Designing a minibinder for a bacterial nicotinate-nucleotide adenylyltransferase

How can a small protein cover a surface where greasy side chains, charges of both signs and exposed loop backbone lie side by side? That is the problem at this site on a probable bacterial nicotinate-nucleotide adenylyltransferase. The structures and binding effects below may be plausible, but all are computed rather than measured.

Target sequence: MKIGIYGGTFNPIHLGHLRTAEEIRQRFGLREIIFVPSAQPPHKVSPDIVDGSHRLKMVALAITGNPAFSVSDLEVRRGGKSYSLETLRELKPLHPESDLAFILGLDAFLEINTWHQWEQLFAEAEFIVTSRPGTPRVAPTKAIPEAVRKEFRHAKGAGALGGAGARSAELPSARALRAEGTAESLTRATFVHTSGKTLTFTEVTGLDISSKKLRQMVRDSVSPRYLIPRRVGEYIAEHQLYQK

Starting binder, 76 residues: FPLRRGLLKEIDNDPEYEKELMETIRELYEDIKKEKDIEFKKELVEIAFFHLETYGLANKMSELADKLEKIYKELQ

The predicted pose of the binder on its target:
């Protein structure tokens, strides 16, 4: 059984996060997704980041009623910088019958060599690296940091493209409208680590929704209605978040 | 940008949350009907498709999905 670990700042969580989580859950046959809001972003400070207690509550509100989704306060309680290696090692004993799959975006993965003890991560969990419409194209073989490339081998028969069957049910029109990428940029590629764990690069479908754009909309008194769950929007208004 | 019914399987939600999701989609449909800006109206329809797909609700809300598809064709 596999459990997805979806780490992020979630400042705020939005429909795009929920869509990505559910697409990956169904595509990879994950039993559940555990959302793990960070205490602080590991790579840069943003003046717009609201306290982790708020981000944790907004995630909890956004996923309420979906039995396949849960939220962990582990990183918020621990405080300080968020270390994904510690998070994985703390969650693993809580799920002894399950393999962990760490879910992150391609832009975060391209910086993975800056993460605390990052070389050890690939032995601790499977990795699912998602790309969205509008992100820069990076070949999977280039995205893996050079220092650890020898620890990976390409899964035979998974070439530059995902299987035709995996894409035959989707119409390309929405992706063509949203993404600058083409069928050639990246659809799915799987690598096997020396530990036996996998690293998979995959596209998700989506709208161009970002937490930064949503925060700006709130500052400008433009309603983020329909781009975030209703309960999250109510929470933002009640606590006067993102006003500055 | 076609509505892709069955792209995601229906999510097993609790009844109150599912009702809230469906109400959100109905409210969005009403806002679409009264929106006069053609480009924004098109964007709202695409957002509605995204909701229906994300929660696997297109078949349960098939009448509303049909109406949204009709509006989208008219905006092409």
């Amino acid at each position: 059984m596999k459990i997805g670990i979806y780490g992020g700042t979630f400042n705020p969580i939005h429909l795009g996060h929920l869509r990505t989580a559910e697409e990956i859950r169904q595509r990879f046959g994950l039993r559940e997704i555990i959302f793990v809001p960070s205490a602080q972003p590991p790579h840069k400070v943003s003046p717009d980041i609201v306290d982790g207690s708020h981000r944790l509550k907004m995630v909890a509100l956004a996923i309420t009623g979906n039995p396949a989704f849960s939220v962990s306060d582990l990183e918020v309680r621990r405080g300080g910088k968020s270390y994904s290696l510690e998070t994985l090692r703390e969650l693993k004993p809580l799920h002894p019958e399950s393999d962990l799959a760490f879910i992150l975006g391609l832009d975060a993965f391209l910086e993975i060599n800056t993460w605390h003890q990052w070389e050890q991560l690939f032995a601790e969990a499977e990795f699912i690296v998602t790309s969205r419409p509008g992100t820069p194209r990076v070949a999977p073989t280039k995205a893996i940091p050079e220092a650890v490339r020898k620890e990976f081998r390409h899964a035979k028969g998974a070439g530059a493209l995902g299987g035709a069957g995996a894409r035959s049910a989707e119409l390309p029109s929405a992706r063509a409208l949203r993404a600058e990428g083409t069928a050639e940029s990246l659809t799915r590629a799987t690598f096997v680590h020396t530990s036996g764990k996998t690293l998979t690069f995959t596209e998700v479908t989506g709208l161009d929704i970002s937490s930064k754009k949503l925060r700006q909309m709130v500052r400008d008194s433009v309603s983020p209605r329909y781009l975030i769950p209703r309960r999250v929007g109510e929470y933002i208004a009640e606590h006067q978040l993102y006003q500055k | 940008f076609p509505l892709r019914r069955g792209l995601l399987k229906e999510i097993d939600n609790d009844p109150e949350y599912e009702k809230e999701l469906m109400e959100t989609i109905r409210e969005l449909y009403e806002d679409i009907k009264k929106e006069k800006d053609i480009e924004f109206k098109k964007e709202l329809v695409e957002i509605a498709f995204f909701h229906l797909e994300t929660y696997g609700l297109a078949n349960k809300m098939s009448e509303l999905a049909d109406k949204l598809e009709k509006i989208y064709k008219e905006l092409q």

Each candidate adds mutations to the running best, initially the starting binder, and is compared with it.

Do E27G and F50G bring about stronger predicted binding? No, it weakens greatly, and no reliable pose emerges. In the binder's first helix, E27 forms salt bridges with target R225 and R230; in its second, F50 rests on target L15, R19, G206 and L207. Glycine offers neither charge nor bulk and can loosen helices, so either mutation could be responsible.

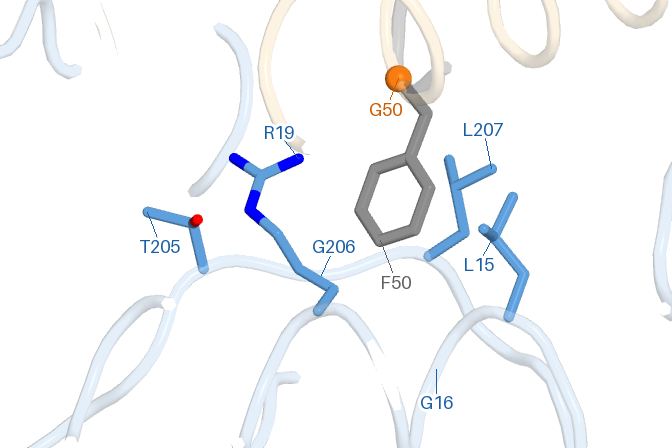
F50G, overlaid on the earlier pose near target L15, R19 and L207, with the old side chain gray, the new orange and target residues blue. Here and below, any dashes link polar atoms that lie close in one sampled model; a bond that most other predictions lack is treated as absent in the text.

How would predicted binding shift with L8N and I11H? It would fall sharply, leaving the binder's placement uncertain. In the binder's opening loop, L8 lies against target E23 and Q26, and I11 against target E22. Polar replacements probably cover the carbon stems of those side chains less well.

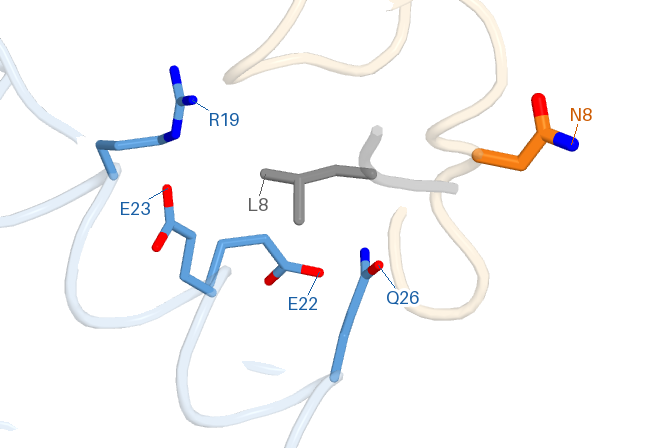
L8N, overlaid on the earlier pose beside target E22, E23 and Q26.

Do Y29F and T54V make the modelled binder stick better? No, predicted binding is far worse. Binder position 29 has no lasting target contact either way. Binder T54 hydrogen-bonds to target R19, whereas valine, lacking the hydroxyl, only packs against target L18 and R19. The opening loop also shifts, with binder L7 replacing L8 and K9 at target Q26. Either change in contacts may contribute.

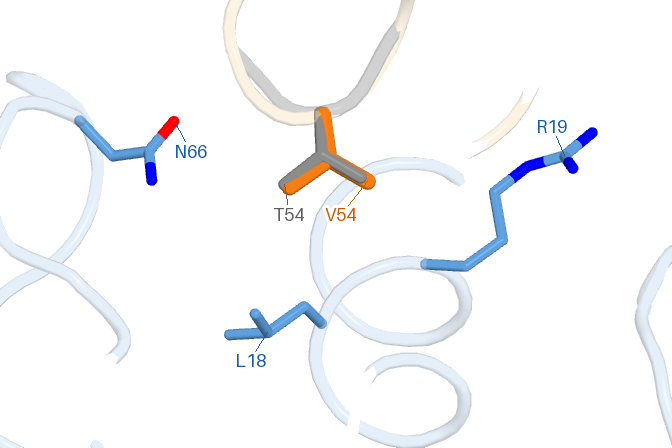
T54V near target L18 and R19, with the old binder overlaid on the new pose.

Do L8F and E46N strengthen predicted binding? Yes, and both carry forward into the running best. Binder F8 keeps leucine's contacts with target E23 and Q26 and adds R19 and E22, while binder F50 gains target G16. Binder position 46 only grazes target L207 before and after. Wider coverage may help, but so might removing the charge.

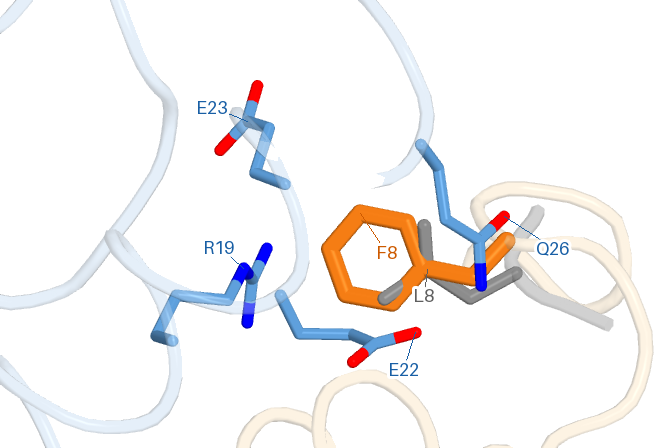
L8F beside target R19, E22, E23 and Q26.

What would Y17N and E20Q do to predicted binding? It would weaken. Binder Y17 hydrogen-bonds to the backbone of target A62 and lies over T64 and G65; the shorter asparagine bonds to the T64 backbone and packs only on G65. Neutral Q20 gives up the binder's salt bridge to target R231, and binder E23 loses its bridge to target R230. Both coverage and charge pairing seem to suffer.

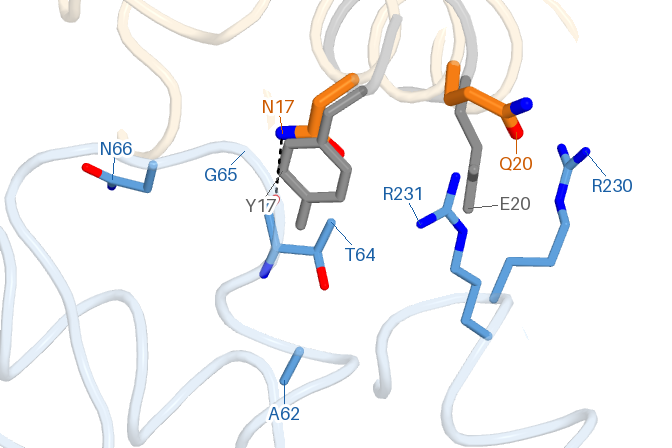
Y17N and E20Q with target A62, T64, G65, R230 and R231.

Are Y17F and H51V expected to make the binder stick better? No, predicted binding is much worse, without a dependable pose. Phenylalanine lacks the hydroxyl with which binder Y17 can bond to target A62. Binder H51 touches target L15 and Y226 and bonds to the Y226 backbone, which a valine side chain cannot do. Either hydrogen bond may matter.

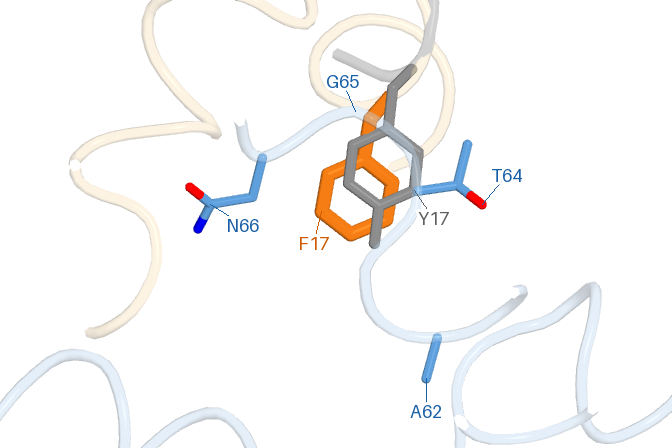
Y17F, overlaid on the earlier pose near target A62, T64 and G65.

Do F1L and E53R bring about stronger predicted binding? No, it weakens greatly and the pose becomes uncertain. Binder F1 has no persistent contact in the running best, but binder E53 pairs with target R19. Arginine would turn that attraction into repulsion, the likelier cause.

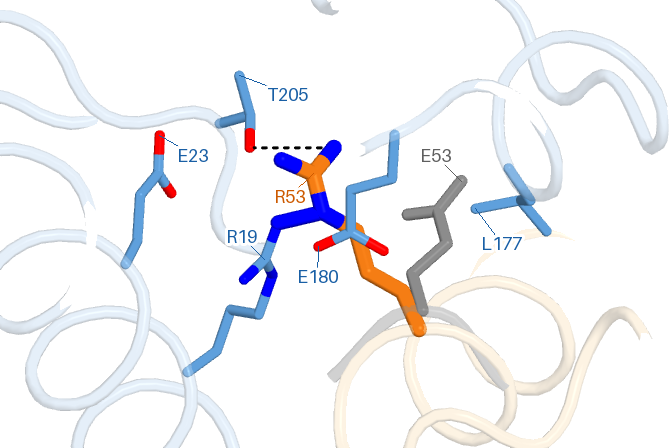
E53R with target R19, E23 and T205.

How would predicted binding respond to F1S and E23R? It would drop steeply, with no trustworthy pose. Binder F1 again has no regular contact to lose. Binder E23 forms a salt bridge with target R230, so the reversal probably sets two positive charges against each other.

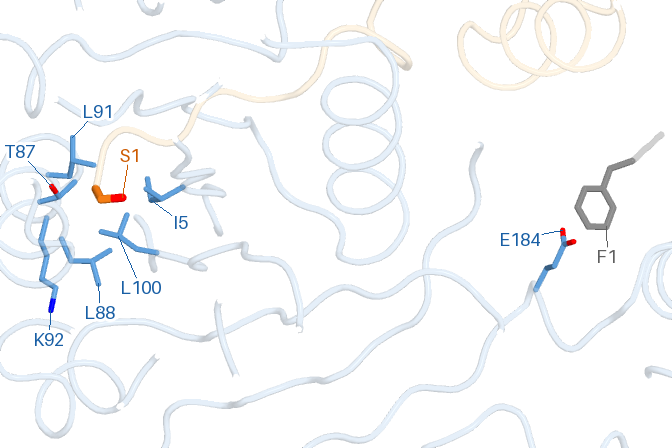
F1S, overlaid on the earlier pose, with target residues including T87, L88 and L91.

Do F1M and N13F make the modelled binder stick better? Yes, predicted binding improves, and both join the running best. Binder position 1 still makes no lasting contact. In the opening loop, binder N13 only brushes target G65 and N66, whereas F13 packs against N66. The broad ring plausibly explains the gain, although it is not tested alone and binder E20 and F50 lose some packing.

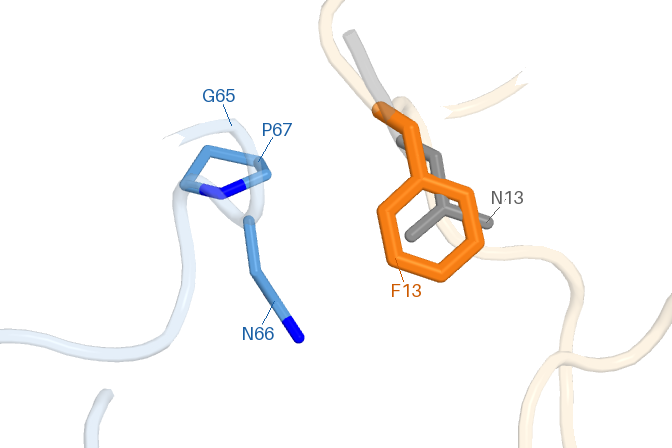
N13F beside target G65, N66 and P67.

Do H51N and G56A strengthen predicted binding? No, it weakens greatly, and the binder finds no convincing placement. Asparagine is polar but may lack the reach and ring surface that binder H51 brings to target L15 and Y226. Binder G56 has no stable target contact, though alanine could strain its loop.

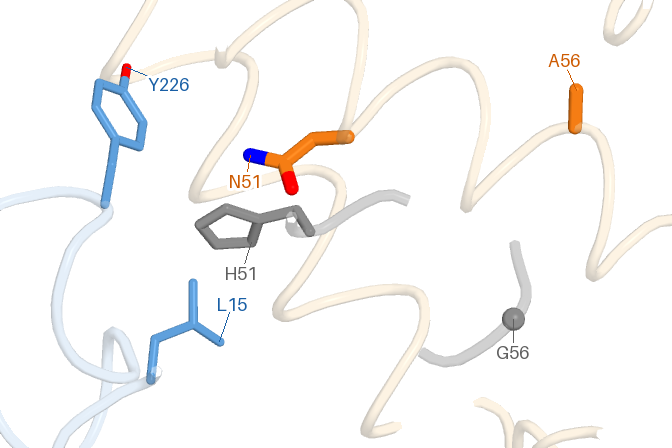
H51N and G56A, overlaid on the earlier pose with target L15 and Y226.

How would predicted binding shift with F8K, K9G and D14S? It would weaken greatly. Binder K8 loses the ring's packing on target R19, E22, E23 and Q26, making only a backbone hydrogen bond to Q26, while G9 loses its own. Binder S14 keeps the backbone bond to target G65 but not the packing. Binder T54 and E23 also lose their bonds to target R19 and R230, suggesting that the disturbance spreads beyond the loop.

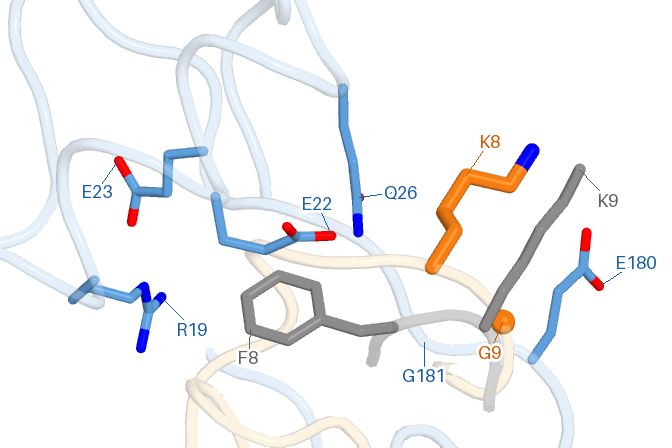
F8K and K9G near target R19, E22, E23 and Q26.

Are F8L, F40R and A48S expected to make the binder stick better? Yes, predicted binding improves, and all three enter the running best. Binder L8 covers target E22, E23 and Q26 but gives up R19. Second-helix positions 40 and 48 have no sustained target contact before or after. Binder R4 and F50 gain contacts with target T205, and binder E20 packs on target R231 again. The binder may sit better overall, but no single mutation can take the credit.

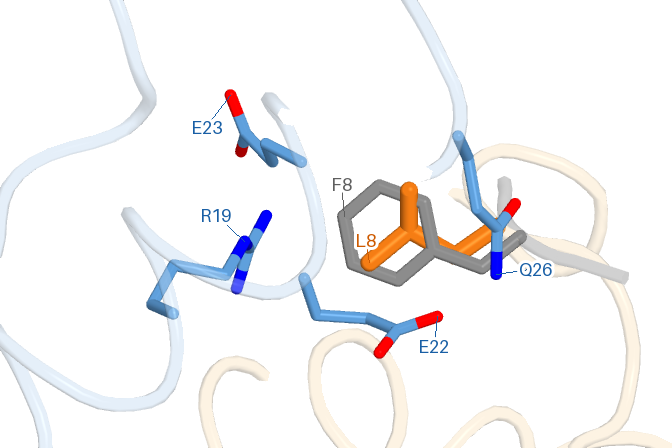
F8L beside target R19, E22, E23 and Q26.

Do K9S, D12V and E20Y bring about stronger predicted binding? No, it weakens. Binder S9 keeps the backbone bond to target Q26, and position 12 still only skims target P67. Binder Y20 trades the salt bridge with target R231 for packing and a hydrogen bond at R230, while binder T24 loses its bond to that arginine. As with E20Q, the missing negative charge is a reasonable suspect.

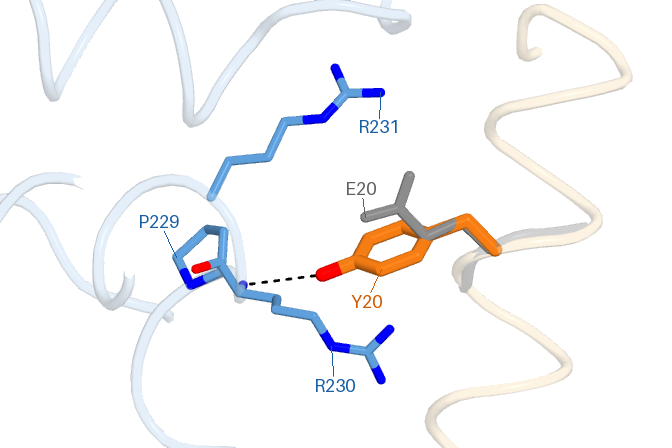
E20Y near target R230 and R231, with the old binder overlaid on the new pose.

What would L8Y, E27D and F50G do to predicted binding? It would weaken. Binder Y8 bonds to target T205 and keeps E23, but leaves E22 and Q26. Binder D27 retains both salt bridges. Binder G50 scarcely reaches target L15, R19 and L207, which the phenyl ring covers, so lost packing is a likely cause. A pose survives here, unlike with E27G and F50G, hinting that the acid at 27 helps, though other residues differ too.

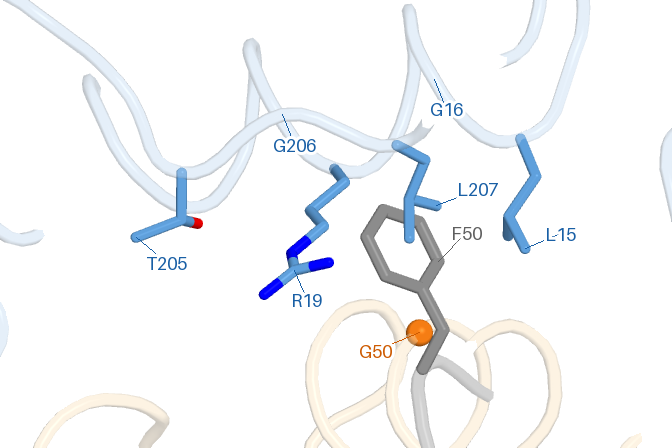
F50G beside target L15, R19, G206 and L207.

Do D14A and E27D make the modelled binder stick better? No, predicted binding stays about level, and neither is kept. Binder A14 preserves the packing and backbone bond at target G65, which evidently need no aspartate. The shorter binder D27 keeps its bridge to target R225 and its bond to Y226 but loses R230, with little apparent cost.

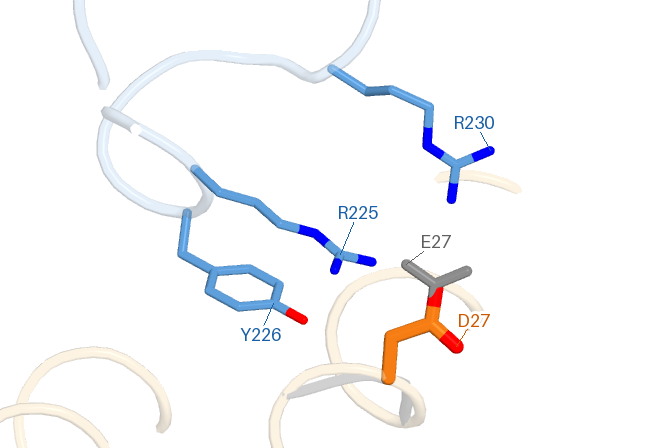
E27D with target R225, Y226 and R230.

Do F13I and M22K strengthen predicted binding? No, it weakens. Binder I13 packs against target G65, in place of the ring's contact with N66. Binder position 22 makes no consistent target contact either way. A flat ring may suit this loop better, though lysine could also affect the binder's own helix.

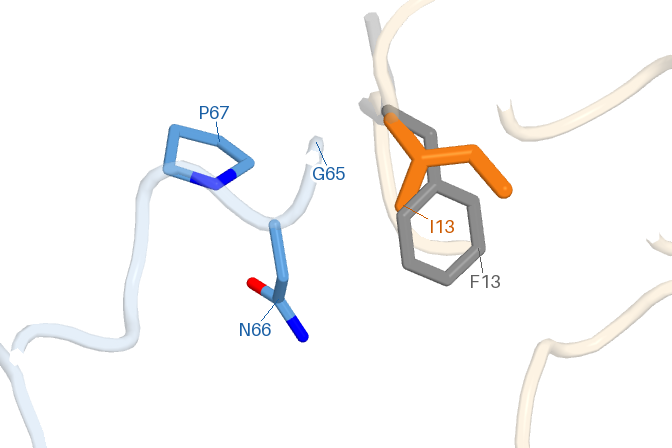
F13I beside target G65, N66 and P67.

The overall best carries F1M, N13F, F40R, E46N and A48S, with position 8 back at leucine. Its interface is confidently modelled, and its predicted binding is far better than the starting binder's.

Final sequence: MPLRRGLLKEIDFDPEYEKELMETIRELYEDIKKEKDIERKKELVNISFFHLETYGLANKMSELADKLEKIYKELQ

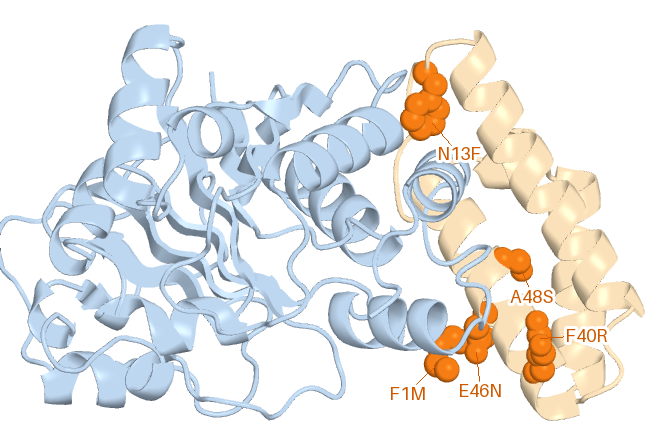
The final complex, with the target pale blue, the binder pale orange and side chains that differ from the start as orange spheres.

What does this target want? Since every candidate combines mutations, preferences at single positions are inferences. The predictions favor acids at binder positions 20, 23 and 27, facing target R231, R230 and R225, and at 53, facing target R19. They favor binder F50 over target L15 and L207, and leucine or phenylalanine at binder 8, with I11 nearby, across target E22, E23 and Q26. Along target A62 to N66, they favor rings at binder 13 and 17, while binder 14 bonds through its backbone and tolerates alanine.

Binder Y17, H51 and T54 appear to suit the site by combining packing with hydrogen bonds to target A62, Y226 and R19, respectively. Binder T24, L28 and D31 also contact target Y226 but are never varied. The predictions argue against positive charges facing the target's arginines, glycine in place of large contact residues, polar replacements at binder 8, and swaps that remove these hydrogen-bonding groups.